The target was an EthD domain-containing protein from Gilliamella.

Target sequence: MIKLITLVKRKKTLSYQEFEDYWRNHHATLVNSQKEALGIYRYVQSVPLQDKKPGNAMRNSRGAPFFDYDGMAEIWWQSKEKMLNIRTSPEAKKAIQLLLDDENQFVDHSQSLIWYVTERTII

Starting nanobody, numbered sequentially along its chain: DVQLVESGGGLVQPGGSLRLSCAASGFTFGSYLMGWFRQAPGKEREFIGTINASGGKAWYAVSEKGRFTISRDNSKNTLYLQMNSLRPEDTAVYYCARITVTPDAELHLYWGQGTLVTVSS

Structure prediction before any mutation:
């Protein structure tokens, strides 16, 4: 399994509710429609817990810094080969561009963090 | 049984307009996110846009460029696609879709048989 993690910062022009509605209702549908072209195994949107107290306690006890990302997206591929193949066909290239164009409507990429990981399952 | 029946397709000249309808039955229509897709001959199915359950907000694919409007009438269990300034490249089978998201589950699309739109002079 290869996973892409994105910590998402919304465009400054959007309220959180406008961002969350677009992401949940429109962008999610677009990603689902492109899953075969991109070889996506799983896609998950994570939103901040409304009750901030548990998270504040965790950060404070560890001296961790404040952050204010609006959500987290996770994309899985079954293998590195499948992930790398997202650049090999006209259909995959078109799908990548469709997702990027849509992200440009609601994501501030300059304030977002993106990286690939491998997973080690412990439990 | 869930049924989605698209209608209103046909032959239209370039620059013309059409309004597609999607009659829904077998579920509580007003509780669901709905969308439109299309499939041109020999191409992948293309996402057009979505509309929320109440009909108060619609979202469109960037490539649509403002020519299409999605609306719904929950009292008639009907979804609409208004298409203006039609071009030959809009020739496709048009599908309405019910979009379901369950907690901790994948997004599900349920769609109908489609209606053919042909744009030619």
């Amino acid at each position: 399994m290869i996973k892409l993690i994105t910590l998402v910062k919304r465009k400054k022009t959007l309220s959180y509710q406008e961002f969350e509605d677009y992401w949940r209702n429109h962008h999610a549908t677009l990603v689902n429609s492109q899953k075969e072209a991109l070889g996506i195994y799983r896609y998950v949107q994570s939103v901040p817990l409304q009750d901030k107290k548990p998270g504040n306690a965790m950060r404070n006890s560890r001296g961790a810094p404040f952050f204010d990302y609006d959500g987290m997206a996770e994309i899985w591929w079954q293998s590195k080969e499948k992930m790398l193949n997202i650049r090999t066909s006209p259909e995959a290239k078109k799908a990548i561009q469709l997702l990027l164009d849509d992200e440009n409507q609601f994501v501030d990429h300059s304030q977002s963090l993106i990286w690939y990981v491998t997973e080690r399952t412990i439990i | 049984d869930v049924q989605l029946v698209e209608s209103g397709g046909g032959l239209v000249q370039p620059g013309g307009s059409l309004r597609l309808s999607c009659a829904a039955s077998g579920f509580t229509f007003g509780s669901y996110l709905m969308g439109w897709f299309r499939q041109a001959p020999g191409k992948e199915r293309e996402f057009i846009g979505t509309i929320n359950a109440s009909g108060g907000k619609a979202w469109y694919a960037v490539s649509e460029k403002g020519r299409f409007t999605i609306s719904r009438d929950n009292s008639k269990n009907t979804l609409y696609l208004q298409m203006n300034s039609l071009r030959p490249e809009d020739t496709a089978v048009y599908y309405c879709a019910r979009i379901t998201v369950t907690p901790d589950a994948e997004l599900h699309l349920y769609w109908g048989q489609g209606t053919l739109v042909t744009v030619s002079s």

All structures and binding outcomes described here were predicted by computation, not measured.

## Trial 1: Leu107→Tyr + Leu109→Tyr

The computed result for Leu107→Tyr + Leu109→Tyr, both in the binder's CDR3, was far weaker binding than the starting design's. Leu107 had rested against the target's helical residues Ala28 and Asn32, while Leu109 grazed target Thr29 and Asn32. The variant could not be placed reliably on the target. The two aromatic rings may have been too bulky together, and neither was kept.

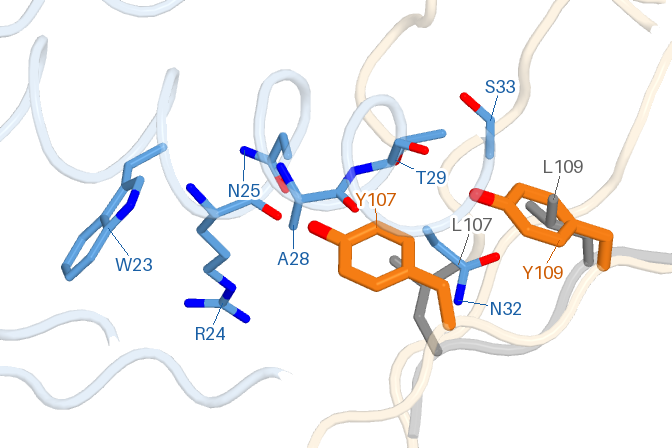
Leu107→Tyr + Leu109→Tyr overlaid on the starting pose, with old side chains gray, new ones orange, and target residues including Ala28, Thr29 and Asn32 blue. Throughout, dashed lines are the polar contacts of just the one model drawn; a bond that most other predictions lack is treated as absent in the text.

## Trial 2: Asp104→Gly

Carrying Asp104→Gly, the binder outperformed the starting design in predicted binding. This CDR3 position made no lasting contact with the target before or after, so contacts did not explain the gain. Removing a charge or freeing the loop's backbone may have helped. The variant became the best design so far.

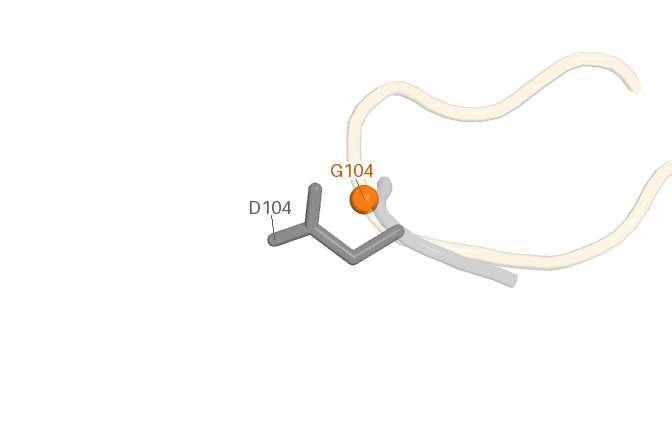
Asp104→Gly, with no target residue near enough to be drawn.

## Trial 3: Trp59→Asn

Against the target, Trp59→Asn made for a far worse predicted binder than the best design so far. In CDR2, the tryptophan had spread across target Asp21, Tyr22, Asn25 and His26. With asparagine, no dependable binding pose emerged, suggesting that a small amide could not replace the broad ring on this helical patch. Trp59 stayed.

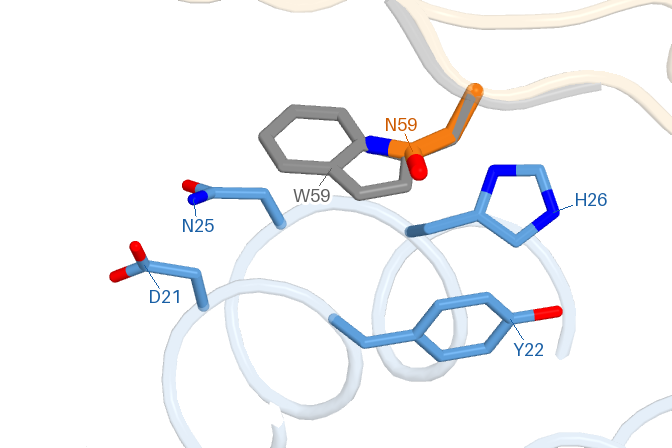
Trp59→Asn overlaid on the earlier pose, beside target Asp21, Tyr22, Asn25 and His26.

## Trial 4: Trp59→Ser + Leu109→Lys

The effect of Trp59→Ser + Leu109→Lys was to lower predicted affinity sharply. Serine removed the same ring, while lysine put a charge where binder Leu109 had lain against target Asn32. The binder's placement again became uncertain. Given the previous trial, losing the tryptophan could have been enough, leaving the lysine's effect unknown. Both substitutions were dropped.

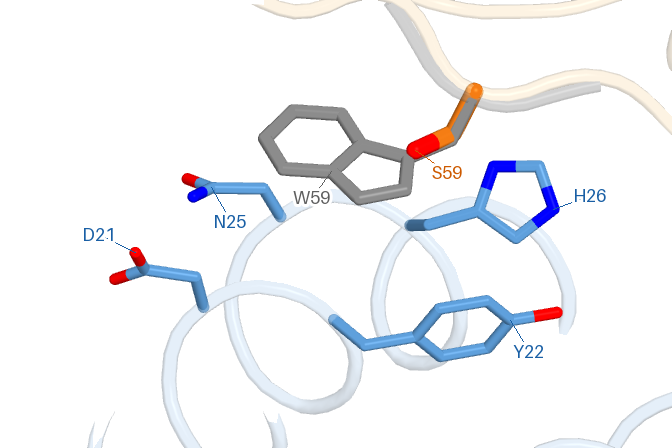
Trp59→Ser superimposed on the earlier pose, near target Asp21, Tyr22, Asn25 and His26.

## Trial 5: Leu33→Trp + Pro103→Glu

Swapped into the best design so far, Leu33→Trp + Pro103→Glu greatly boosted modelled binding. In CDR1, Leu33 had reached only target Asn25, whereas tryptophan covered Asp21, Tyr22, Asn25 and His26. Glu103 in CDR3 just brushed target Val47, where proline had made no steady contact.

The pose also shifted. Binder Thr50 moved its packing from target Thr29 to His26, binder Phe37 left target Ser33, and binder Trp59 left target Asp21. The larger ring seemed the likelier source of the gain, although this trial did not separate the substitutions. Both were carried forward.

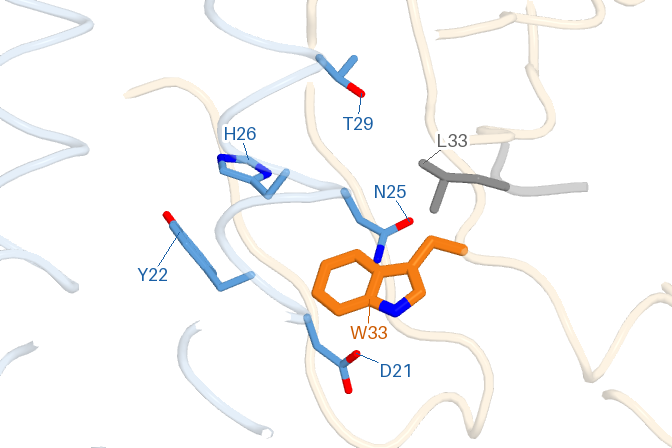
Leu33→Trp with target Asp21, Tyr22, Asn25, His26 and Thr29.

## Trial 6: Thr50→Gln + Leu109→Gln

For Thr50→Gln + Leu109→Gln, computed binding was much weaker than for the best design so far. Thr50 in CDR2 had both hydrogen-bonded to and leaned on target His26, while binder Leu109 only skimmed target Thr29 and Asn32. No trustworthy pose remained. The longer glutamine may have fitted poorly beside His26, but either substitution could have contributed, and neither was kept.

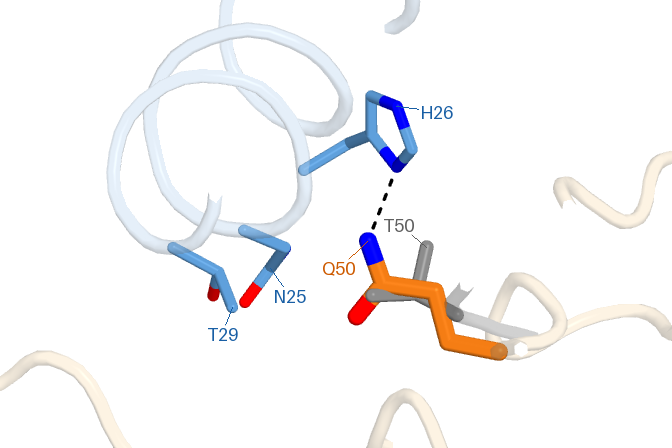
Thr50→Gln near target Asn25, His26 and Thr29.

## Trial 7: Ile99→Leu + Glu103→Asp

With Ile99→Leu + Glu103→Asp in CDR3, the binder fell short of the best design so far in predicted binding. Leucine, like isoleucine, lightly touched target Asn25 and Thr29. Asp103 traded a faint contact with target Val47 for a salt bridge to Arg24, but binder Trp33 lost its packing against target His26. The new charge pair apparently did not make up for the other changes, and the variant was set aside.

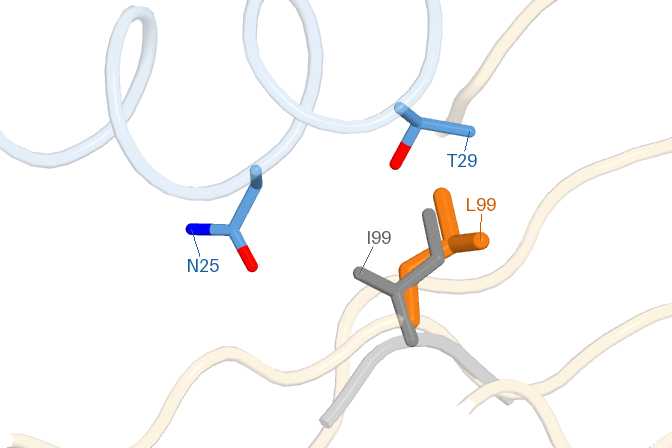
Ile99→Leu beside target Asn25 and Thr29.

## Trial 8: Trp33→His

Trp33→His made for a much poorer binder in the prediction. Histidine hydrogen-bonded to target Asn25 and packed against it, but gave up the tryptophan's contacts with Asp21, Tyr22 and His26. Although binder Leu107 gained contact with target Ala28, broad coverage at position 33 appeared to matter more. Trp33 was retained.

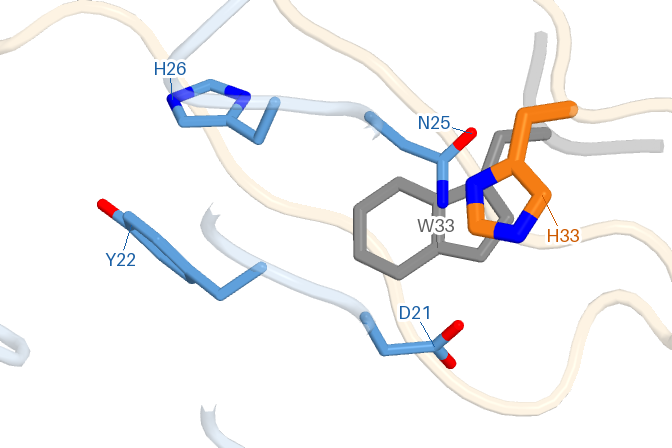
Trp33→His with target Asp21, Tyr22, Asn25 and His26.

## Trial 9: Ile99→Leu + Leu107→Tyr

Introducing Ile99→Leu + Leu107→Tyr lowered the binder's expected affinity. Leu99 sat more closely against target Asn25 and Thr29 than isoleucine had. Tyr107 kept the contact with target Asn32, added Ala28 and hydrogen-bonded to Thr29. These richer contacts did not explain the loss, a reminder that more contact need not mean a better design. Neither substitution was adopted.

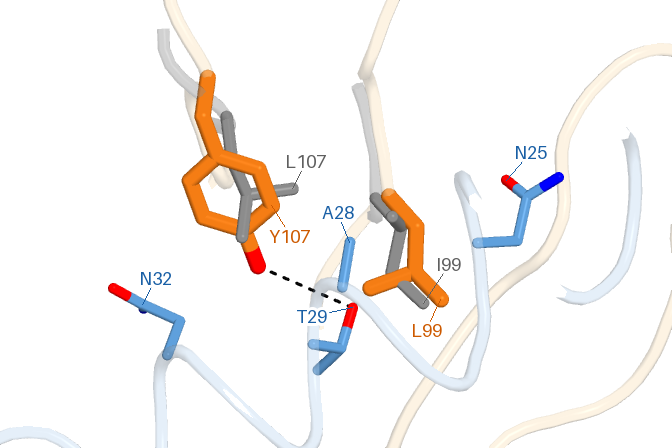
Ile99→Leu + Leu107→Tyr with target Asn25, Ala28, Thr29 and Asn32.

## Trial 10: Thr50→Ser + Leu107→Met

Placed in the best design so far, Thr50→Ser + Leu107→Met strengthened predicted binding. Serine preserved the hydrogen bond to target His26 without threonine's packing. Methionine lay along target Ala28, Thr29 and Asn32, where leucine had met only Asn32, and binder Ile99 settled against target Thr29. A flexible, unbranched chain may have followed the helix better, though the credit could not be divided. Both substitutions were carried forward.

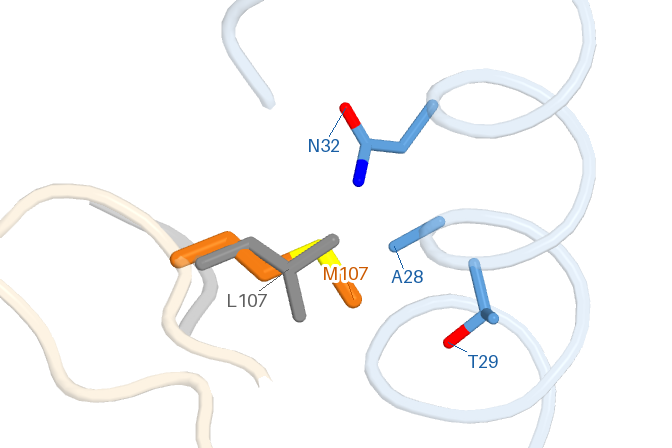
Leu107→Met beside target Ala28, Thr29 and Asn32.

## Trial 11: Trp59→Asn + Val101→Glu

Computation gave Trp59→Asn + Val101→Glu weaker binding than the best design so far. Asn59 still met target Tyr22 and His26. In CDR3, Glu101 stayed against target Arg24 but lost valine's backbone hydrogen bond to it and formed no salt bridge. Binder Val62 gained target Asp101, while binder Ile99 and Met107 lost target Thr29 and Asn32, respectively.

The penalty was milder than for Trp59→Asn in trial 3, perhaps because Trp33 now covered the same patch. The pair was not kept.

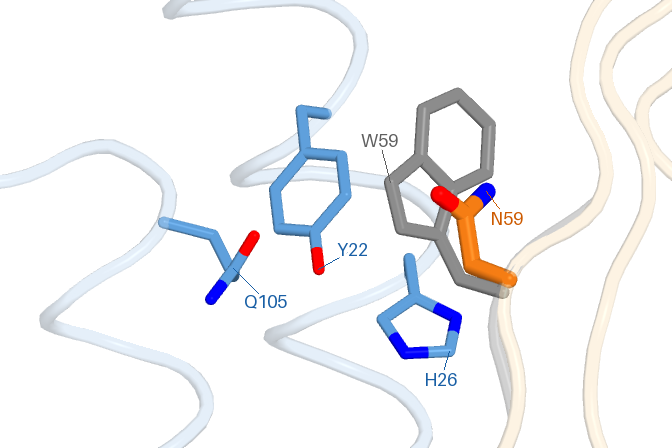
Trp59→Asn near target Tyr22, His26 and Gln105.

## Trial 12: Ser50→His + Met107→Tyr

The binder bearing Ser50→His + Met107→Tyr trailed far behind the best design so far in modelled binding. Rings replaced both the hydroxyl bonded to target His26 and the flexible chain along target Ala28, Thr29 and Asn32, and no convincing pose was found. Crowding at either site was a plausible cause. Both substitutions were discarded.

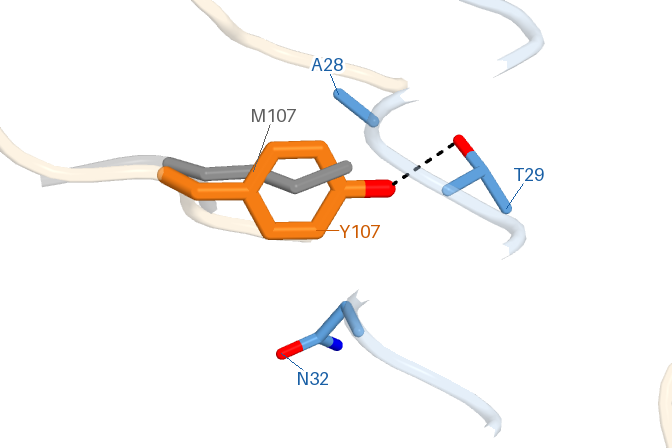
Met107→Tyr with target Ala28, Thr29 and Asn32.

## Trial 13: Trp33→Gln

Against this target, Trp33→Gln produced a far worse predicted binder. In the best design so far, Trp33 hydrogen-bonded to target Asp21 and covered Asp21, Tyr22, Asn25 and His26. Glutamine held only Asn25, packing there and hydrogen-bonding to its backbone. Binder Trp59 picked up target Asp21, while binder Ile99 lost target Asn25. As with histidine, a local polar bond seemed a poor trade for the wide ring, so Trp33 stayed.

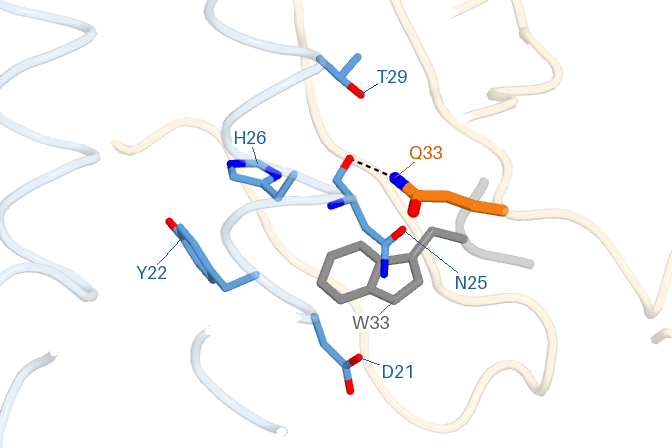
Trp33→Gln beside target Asp21, Tyr22, Asn25, His26 and Thr29.

## Trial 14: Ser50→Gly

On its own, Ser50→Gly cut computed affinity steeply. The hydrogen bond to target His26 disappeared, leaving only a glancing contact. This pointed to the serine hydroxyl, although glycine's extra backbone freedom might also have hurt. Serine was retained.

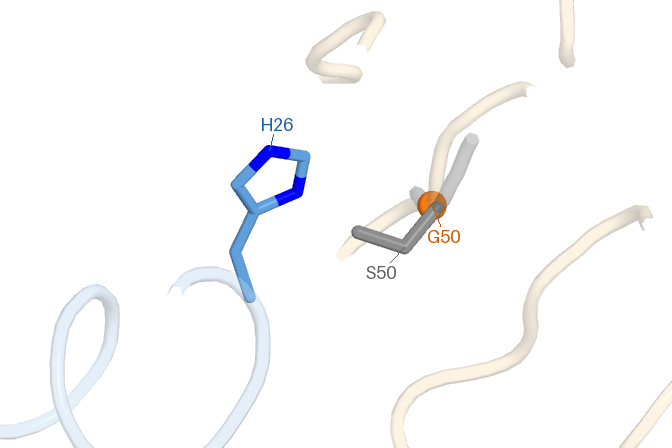
Ser50→Gly next to target His26.

## Trial 15: Ser50→Ala

Substituted into the best design so far, Ser50→Ala severely impaired predicted binding. Alanine also lost the hydrogen bond and scarcely reached target His26. Because it removed the hydroxyl without adding glycine's flexibility, the missing bond became the simplest explanation for both results. Ser50 again stayed.

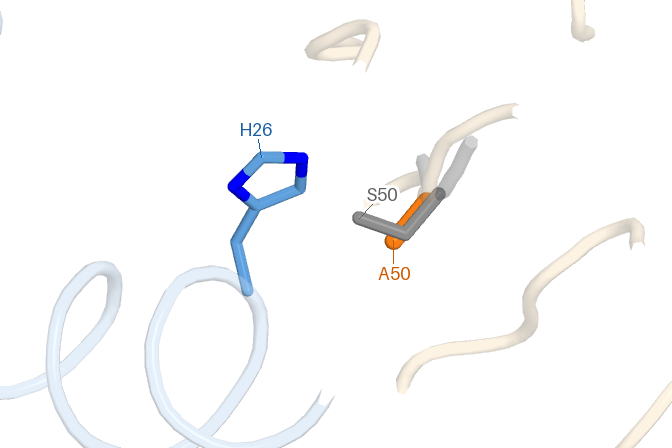
Ser50→Ala next to target His26.

## Trial 16: Trp33→Tyr

The computed outcome of Trp33→Tyr was weaker binding. Tyrosine still lay against target Asp21 and Asn25, but lost Tyr22, His26 and the hydrogen bond to Asp21. It cost less than histidine or glutamine had, consistent with its ring preserving more of the tryptophan's coverage. It was not adopted.

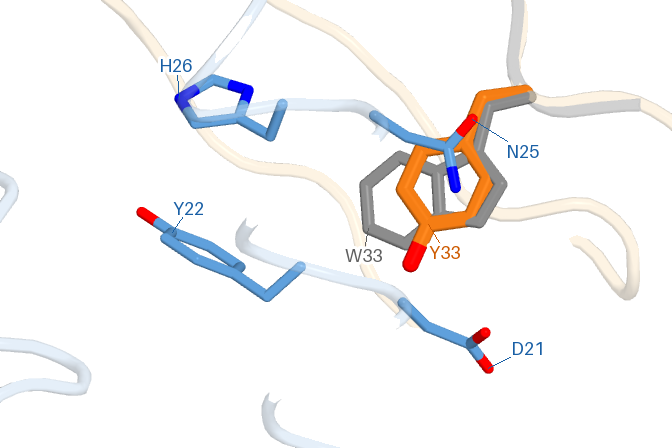
Trp33→Tyr with target Asp21, Tyr22, Asn25 and His26.

## What the predictions favored

The best design overall came from trial 10 and carried Leu33→Trp + Thr50→Ser + Pro103→Glu + Asp104→Gly + Leu107→Met. It was predicted to bind far better than the starting design, with a confidently modelled interface.

Final sequence: DVQLVESGGGLVQPGGSLRLSCAASGFTFGSYWMGWFRQAPGKEREFIGSINASGGKAWYAVSEKGRFTISRDNSKNTLYLQMNSLRPEDTAVYYCARITVTEGAEMHLYWGQGTLVTVSS

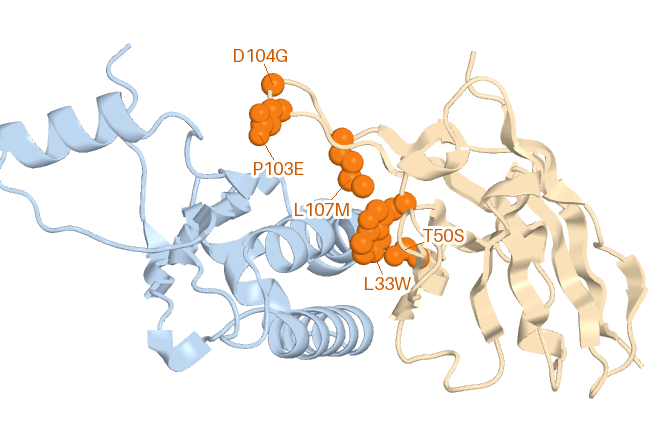
The final complex, with the target pale blue, the binder pale orange, and side chains that differ from the start as orange spheres.

The predictions favored a binder that covered the target's helical surface from Asp21 to Asn32. Tryptophan was preferred at binder positions 33 and 59, where both rings met target Tyr22 and His26. Position 50 called for a small hydroxyl side chain, serine or threonine, to hydrogen-bond with that histidine.

In CDR3, the favored design set Ile99 against target Asn25 and Thr29, Val101 against target Arg24 with a backbone hydrogen bond, and flexible Met107 along target Ala28, Thr29 and Asn32. Glycine at binder position 104 helped without steady contact. Framework residues Phe37, Glu44, Phe47 and Val62 completed the interface but were never varied.

The predictions argued against smaller side chains at binder positions 33 and 59 and against losing the hydroxyl at 50. Larger residues at 50, leucine at 99, tyrosine at 107 and replacements for Leu109 also fared poorly, though only ever as members of pairs. A new hydrogen bond or salt bridge did not improve predicted binding in any variant where position 33 lost part of its coverage.